# Nanobody contacts along the strands and helix of a DUF1659 protein

A single asparagine, set in a loop of the DUF1659 domain-containing protein from Vagococcus, met three framework residues of the starting nanobody. Beside it lay a leucine-rich surface of strands and helix. All structures and outcomes described here were computed, and none was tested experimentally.

Target sequence: MKQWESTSLEVYFDVEGETSPKKVSLRNVVQEPEEEAVKGLGQTLGTLSPEEQSYNSSVIVNKSRVL

Starting nanobody: QVQLVESGGGPVEAGGSLRLSCAASGRSSSILLMAWFRQAPGKEREFLSVLFWDPGLRSIADSVKGRFTMSRDPAKITVYLQMNGLKPEDTAVYYCAASSRVPLEVLDSPSAYSDWGQGTQVTVSS

Structure prediction before any mutation:
Amino acid sequence: MKQWESTSLEVYFDVEGETSPKKVSLRNVVQEPEEEAVKGLGQTLGTLSPEEQSYNSSVIVNKSRVL
Amino acid sequence: QVQLVESGGGPVEAGGSLRLSCAASGRSSSILLMAWFRQAPGKEREFLSVLFWDPGLRSIADSVKGRFTMSRDPAKITVYLQMNGLKPEDTAVYYCAASSRVPLEVLDSPSAYSDWGQGTQVTVSS
Repeated sequence: MKQWESTSLEVYFDVEGETSPKKVSLRNVVQEPEEEAVKGLGQTLGTLSPEEQSYNSSVIVNKSRVL
Repeated sequence: QVQLVESGGGPVEAGGSLRLSCAASGRSSSILLMAWFRQAPGKEREFLSVLFWDPGLRSIADSVKGRFTMSRDPAKITVYLQMNGLKPEDTAVYYCAASSRVPLEVLDSPSAYSDWGQGTQVTVSS
């Protein structure tokens, strides 16, 4: 039996002048967050940041325990 | 210019529940995120949860997941912390915090937040 334990988000931003994206990690979010909500969060944060960064993508990480 | 007011704290027996609230007023329409922290005597402020106002997505610290849930009132700039299964080690002053800017690498740090409430005491007796 597979039992859900947690879901986390890794939100990536491209930063002007840098070769690798910047990552923000959010632990213990709701199970199965809506794709549009995750994208909207990333786009909003990228738009409002003073560091001239733009939303790249998000990774939804699910952890489940097999009993 | 943003004022945060916590309420709902008080004494509670172990195993009990409390619901804290935090109402924002003043120039609160620019708030991007709100968070809950707590501080036990002699300890540093501990991050508990953050809610991003739009689209309402939230994150909870490992130490309280499964027991604490952050939520918001869709009609006003107010957030809640539902605390279930309370233990004596949850005794602390609980703080509401808010920010209109996001230093993305430090969301669980008090330094990420520009506005703070006065705190509300939660005391859990055995």

Numbering runs sequentially along each chain, without an antibody scheme. The asparagine, target Asn28, hydrogen-bonded with binder Ile60, Asp62 and Lys65. Each candidate carried swaps in the binder and was compared with the current lead, initially the starting nanobody.

## The hydrophobic face and its borders

With Leu107 to Asn in CDR3, predicted binding stayed level. The leucine had only grazed target Val24 and Leu26, and the asparagine grazed Leu26 alone. The salt bridge from binder Glu105 to target Lys22 also disappeared, apparently at little cost.

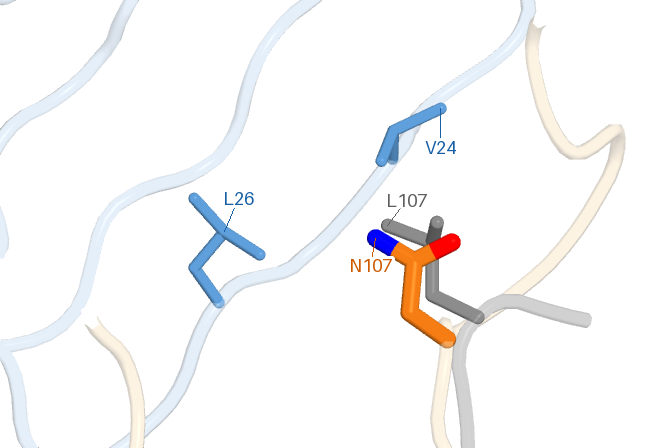
Leu107 to Asn near target Val24 and Leu26, with the old side chain gray, the new one orange and target residues blue. These views use one predicted model apiece and draw its polar contacts as dashes; the text follows the consensus of the predictions, so the two can differ.

Applied to CDR1, Leu32 to Ile was predicted to be neutral. Both isomers packed against Leu48 on the target helix, so their branching seemed unimportant.

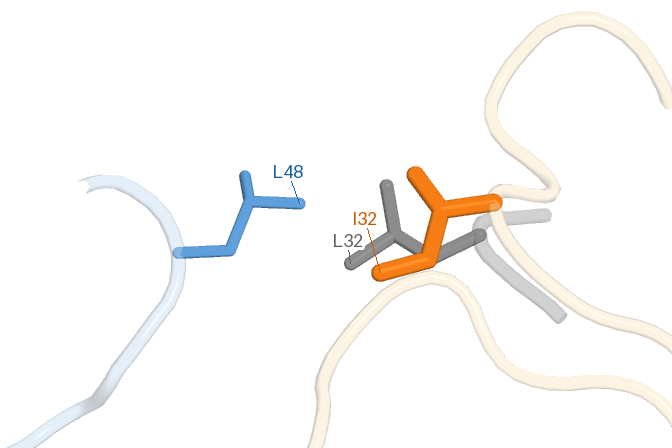
Leu32 to Ile beside target Leu48.

For the candidate combining Leu57 to Tyr in CDR2 with Glu105 to Trp, predicted affinity fell sharply. Leu57 had packed against target Leu9 and Leu41, and Glu105 had paired with Lys22. No reliable binding arrangement emerged to show which enlargement was responsible.

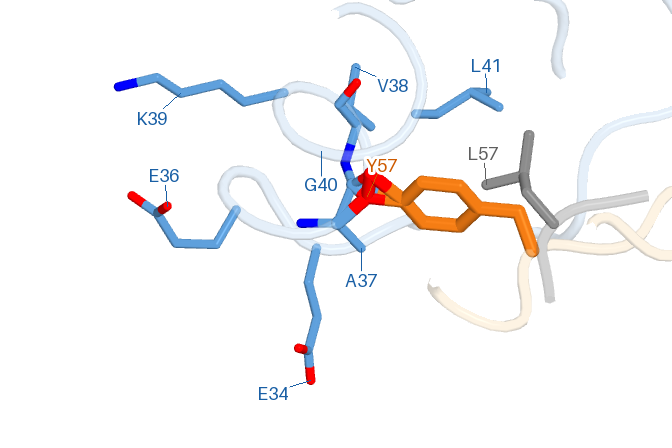
Leu57 to Tyr with target Glu34 and the stretch from Glu36 to Leu41.

Phe52 to Leu in CDR2, together with Asp108 to Trp in CDR3, was classed as reducing predicted affinity. Phe52 had bridged target Leu26, Leu41 and Leu45, whereas Asp108 had no steady contact. A leucine might underfill that hydrophobic space, but the complex was too uncertain to tell.

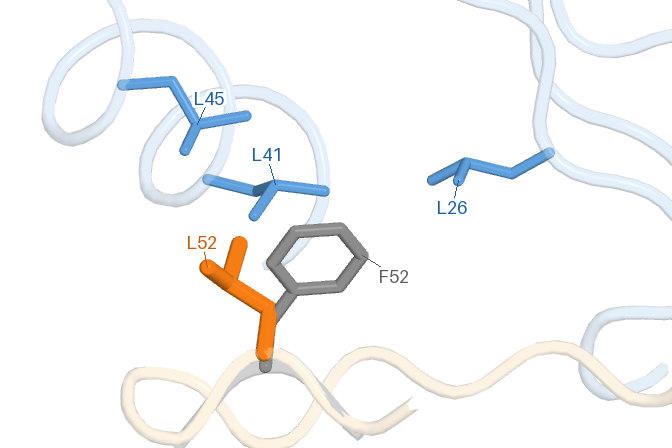
Phe52 to Leu, overlaid on the earlier pose, with target Leu26, Leu41 and Leu45.

As a result of Leu57 to Tyr and Glu105 to Leu, expected affinity dropped steeply, again without a dependable pose. Tyrosine was common to both candidates altered at position 57, suggesting that it fitted poorly where leucine had met target Leu9 and Leu41.

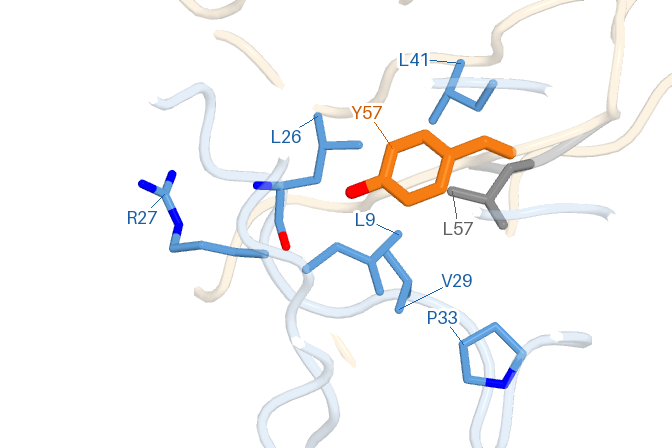
Leu57 to Tyr, overlaid on the earlier pose, near target Leu9, Leu26 and Leu41.

With Leu107 to Met, modelled binding was essentially unchanged. The flexible methionine packed against target Leu26 while binder Ser59 lost its packing there, so one contact may simply have replaced another.

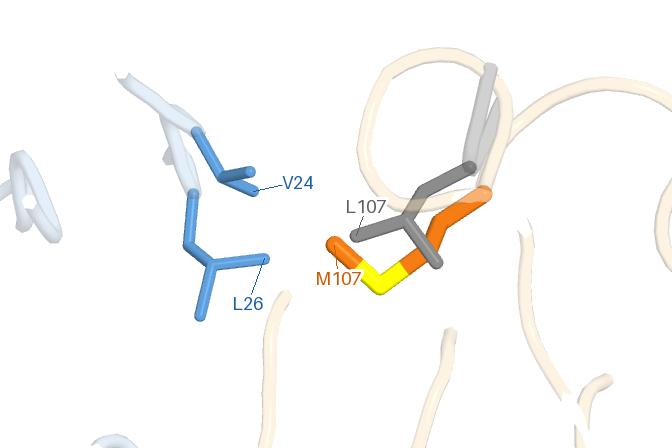
Leu107 to Met beside target Val24 and Leu26.

Pairing Pro55 to Asp in CDR2 with Glu105 to Asp was predicted to be highly detrimental, and the binder could not be placed with confidence. Pro55 had rested on target Ala37 and Leu41, where a short, charged side chain might be hard to bury. The shorter acid at 105 might also have fallen short of Lys22.

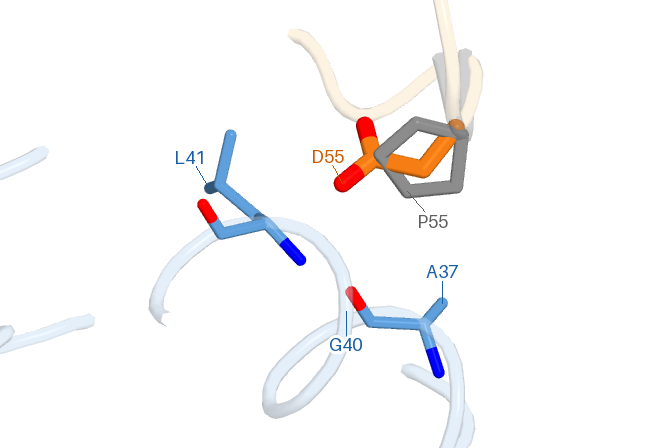
Pro55 to Asp, overlaid on the earlier pose, with target Ala37, Gly40 and Leu41.

## CDR2 and the neighbouring loops

For the Arg58 to Val candidate, predicted affinity rose, and it became the current lead. Arginine had brushed target Asn28 and Val29, and valine brushed Val30 as well. Binder Leu57 gained packing against Val29, while Ser59 lost its packing on Leu26 and Lys65 its hydrogen bond to Asn28. The small, branched side chain may have helped CDR2 settle, though these mixed changes did not clearly explain the gain.

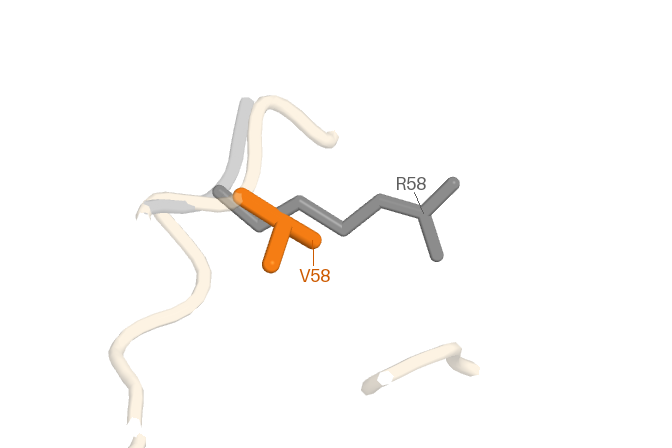
Arg58 to Val, with no target residue close enough to be drawn.

Pro55 to Tyr with Ser59 to His was classed as strongly weakening predicted binding, and gave no trustworthy pose. Ser59 had hydrogen-bonded to the backbone of target Arg27, and Pro55 had lain against the helix. Either new ring could have crowded its site.

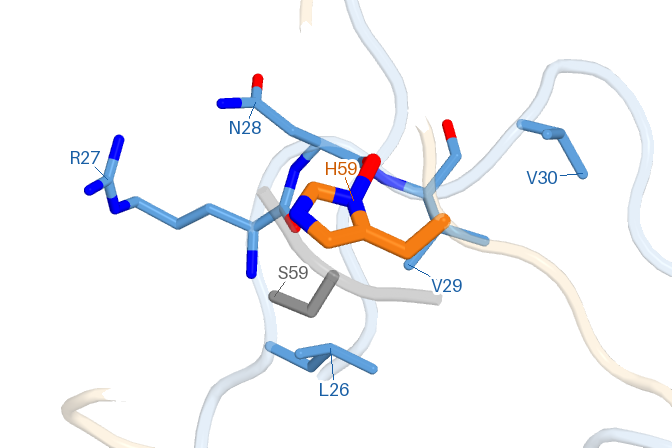
Ser59 to His beside target Leu26 through Val30.

Following Pro55 to Asp and the CDR3 swaps Ser100 to Asp and Leu104 to Ile, expected affinity decreased greatly. Ser100 had lacked steady contacts, but Leu104 had packed among target Phe13, Val24 and Leu45. The pose was unresolved, and although Asp55 again drew suspicion, its effect was never isolated.

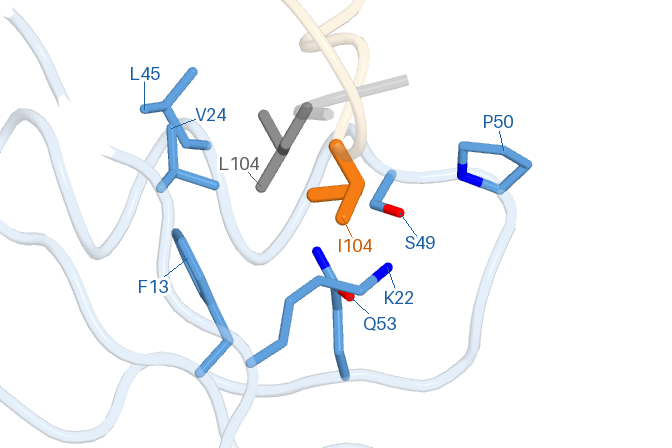
Leu104 to Ile, overlaid on the earlier pose, near target Phe13, Val24 and Leu45.

With Leu32 to Trp and Phe52 to Tyr in place, predicted binding fell. Trp32 kept target Leu48 and added Thr44, and binder Leu104 gained Ser49. However, Tyr52 retained only Leu41 of the three leucines, and binder Leu57 lost its own contact with Leu41. A hydroxyl plausibly suited this nonpolar patch poorly, though the bulky tryptophan may have contributed.

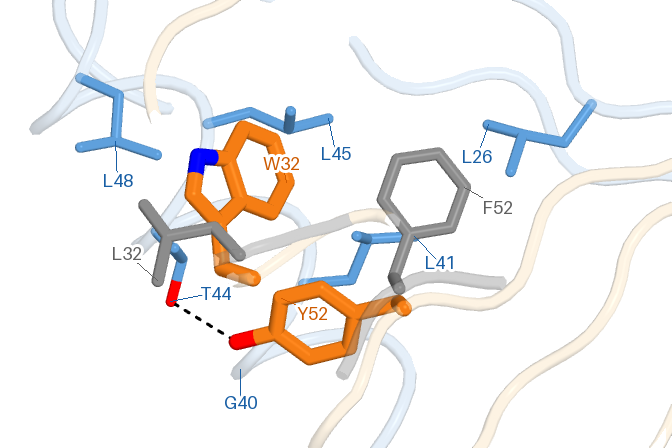
Phe52 to Tyr and Leu32 to Trp with target Leu26, Leu41, Thr44, Leu45 and Leu48.

## CDR3 and the target strand

Applied alone, Glu105 to Trp was predicted to be neutral. It exchanged the salt bridge with target Lys22 for glancing contacts with Val24 and Gln53. The bridge thus appeared dispensable, which further implicated Tyr57 in the earlier pairing with this swap.

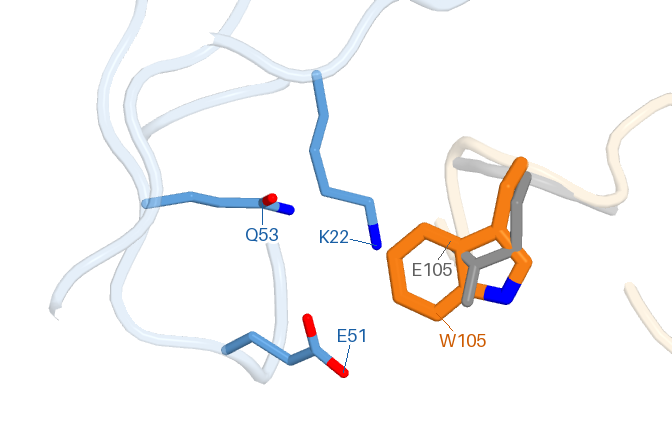
Glu105 to Trp near target Lys22, Glu51 and Gln53.

For the candidate with Ser100 to Ala, Leu104 to Glu and Leu107 to Arg, modelled affinity declined. Glu104 made a backbone hydrogen bond to target Lys22 but gave up the packing on Phe13, Val24 and Leu45. Neither Ala100 nor Arg107 made steady contact. Binder Leu32 gained Leu45, while Leu57 lost Leu41 and Glu105 its salt bridge. Putting charge on a hydrophobic patch was a likely, though unisolated, cause.

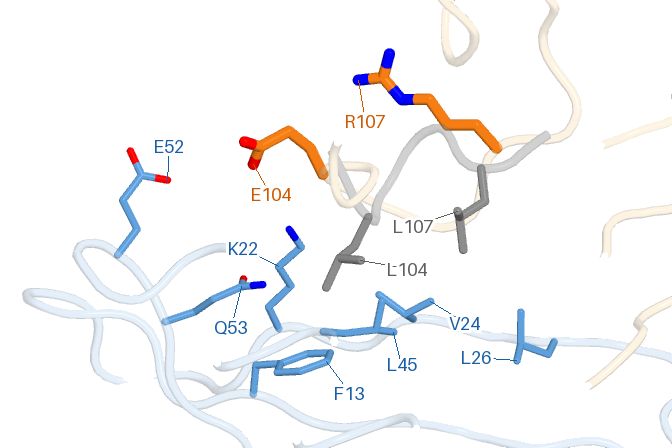
Leu104 to Glu and Leu107 to Arg near target Phe13, Lys22, Val24, Leu26 and Leu45.

## Along the target helix

Pro55 to Glu, Val102 to Ser in CDR3 and Glu105 to Trp were together classed as enhancing predicted affinity, and all three entered the current lead. Glu55 kept target Ala37 and Leu41, added Gly40, and hydrogen-bonded to Thr44 and the Leu41 backbone. Longer than aspartate, it could perhaps lie along the helix and still reach a polar partner.

Ser102 formed a backbone-to-backbone hydrogen bond with target Leu48, which valine had only skimmed, while Trp105 remained in light contact. Binder Leu57 shifted from Leu9 and Val29 to Ala37 and Val38, and Leu32 gained Thr44. Since Trp105 alone had been neutral, the other swaps probably mattered more.

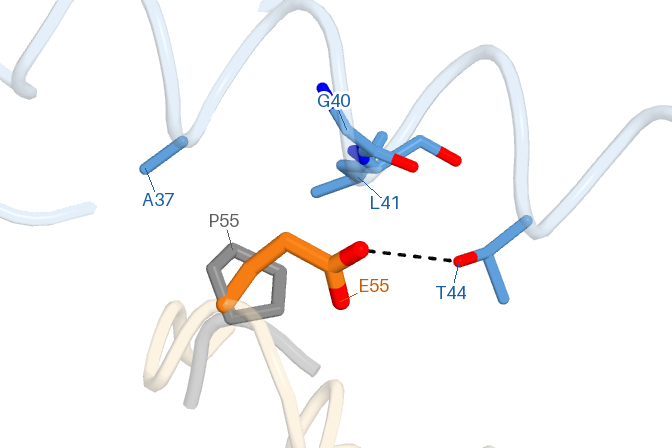
Pro55 to Glu with target Ala37, Gly40, Leu41 and Thr44.

As a result of Glu55 to Ile, expected affinity decreased. Isoleucine packed only on target Leu41 and lost both hydrogen bonds, while binder Leu32 and Leu57 lost their new helix contacts. This single swap supported a contribution from Glu55.

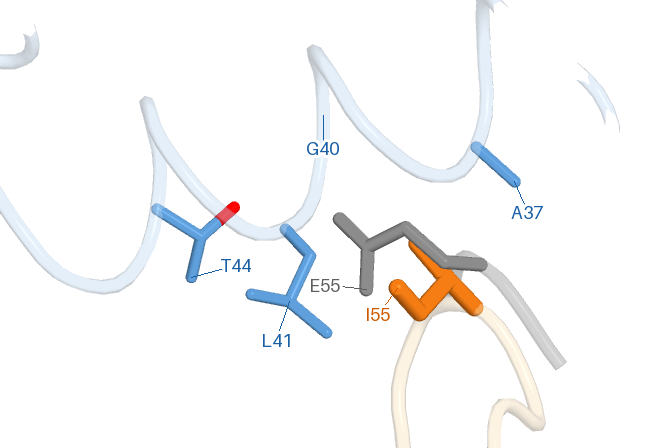
Glu55 to Ile with target Ala37, Gly40, Leu41 and Thr44.

With Glu55 to Phe and, in CDR3, Ser99 to Val, predicted binding held level, and the current lead was retained. Phe55 covered target Glu36, Ala37 and Gly40, while Val99 lost serine's faint contact with Leu48. Binder Leu57 again lost Ala37 and Val38, and Asp62 lost packing on Arg27. Broad packing along the helix may have substituted for hydrogen bonds, which would fit the poorer showing of isoleucine.

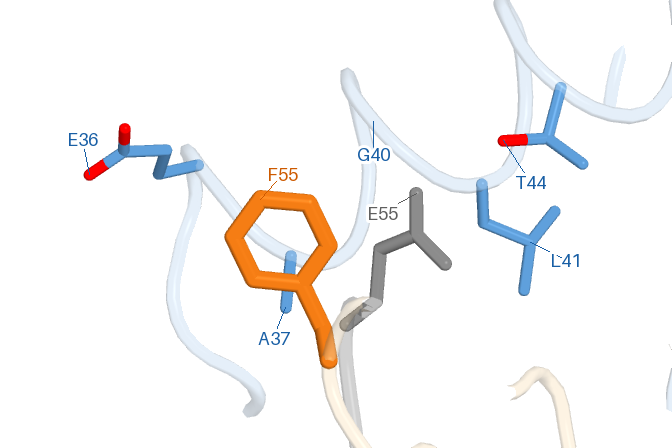
Glu55 to Phe with target Glu36, Ala37, Gly40, Leu41 and Thr44.

Applied together, Leu32 to Lys and Ser99 to Thr were predicted to be beneficial, and both were kept. Lys32 packed on target Thr44 and Leu48 as leucine had, presumably through its aliphatic stem, and Thr99 had no steady contact. The contacts did not account for the improvement.

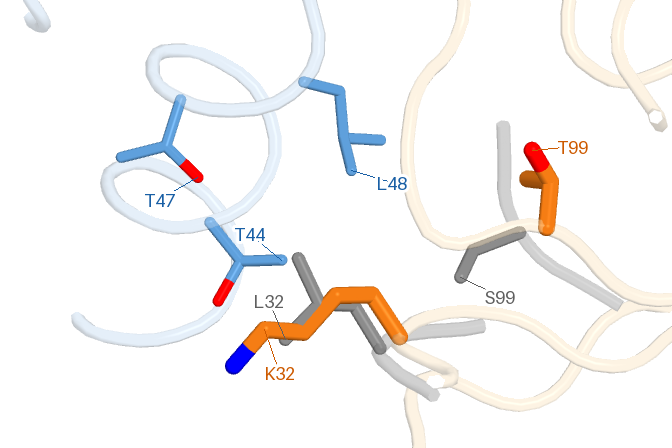
Leu32 to Lys and Ser99 to Thr near target Thr44, Thr47 and Leu48.

## The interface as a whole

That candidate was the overall best, with a confidently modelled interface and predicted binding far above the start. It carried Lys32, Glu55, Val58, Thr99, Ser102 and Trp105.

Final nanobody: QVQLVESGGGPVEAGGSLRLSCAASGRSSSIKLMAWFRQAPGKEREFLSVLFWDEGLVSIADSVKGRFTMSRDPAKITVYLQMNGLKPEDTAVYYCAATSRSPLWVLDSPSAYSDWGQGTQVTVSS

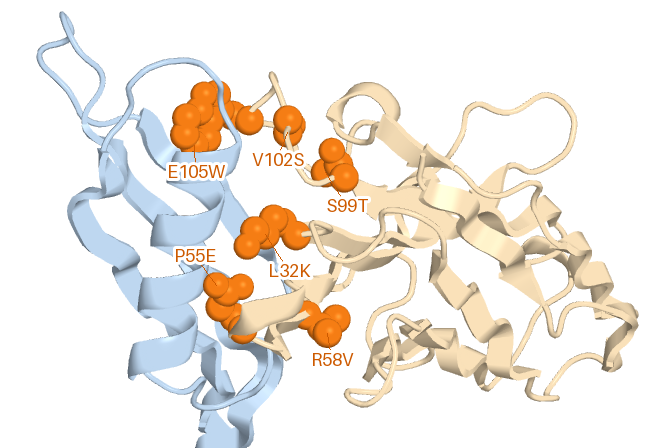
The final complex, with the target pale blue, the binder pale orange and side chains differing from the start as orange spheres.

The predictions favored a hydrophobic centre, with binder Phe52 spanning target Leu26, Leu41 and Leu45, and Leu57 against the helix. Around it, they favored a side chain at 55 able to lie along the helix, such as glutamate, an aliphatic stem at 32 against Leu48, and a backbone hydrogen bond from Ser102 to that same leucine. At the other edge, binder Ser59, Ile60 and Asp62 held target Arg27 and Asn28 through polar contacts, with valine preferred to arginine at 58.

Positions 105 and 107 tolerated varied side chains, although in the final model Trp105 covered target Phe13 and Val24 and Leu107 met Leu45, taking over the patch Leu104 had occupied. The predictions argued against isoleucine at 55 and, on evidence from combined swaps only, against aspartate or tyrosine at 55, tyrosine at 57, histidine at 59, charge at 104 and replacing Phe52.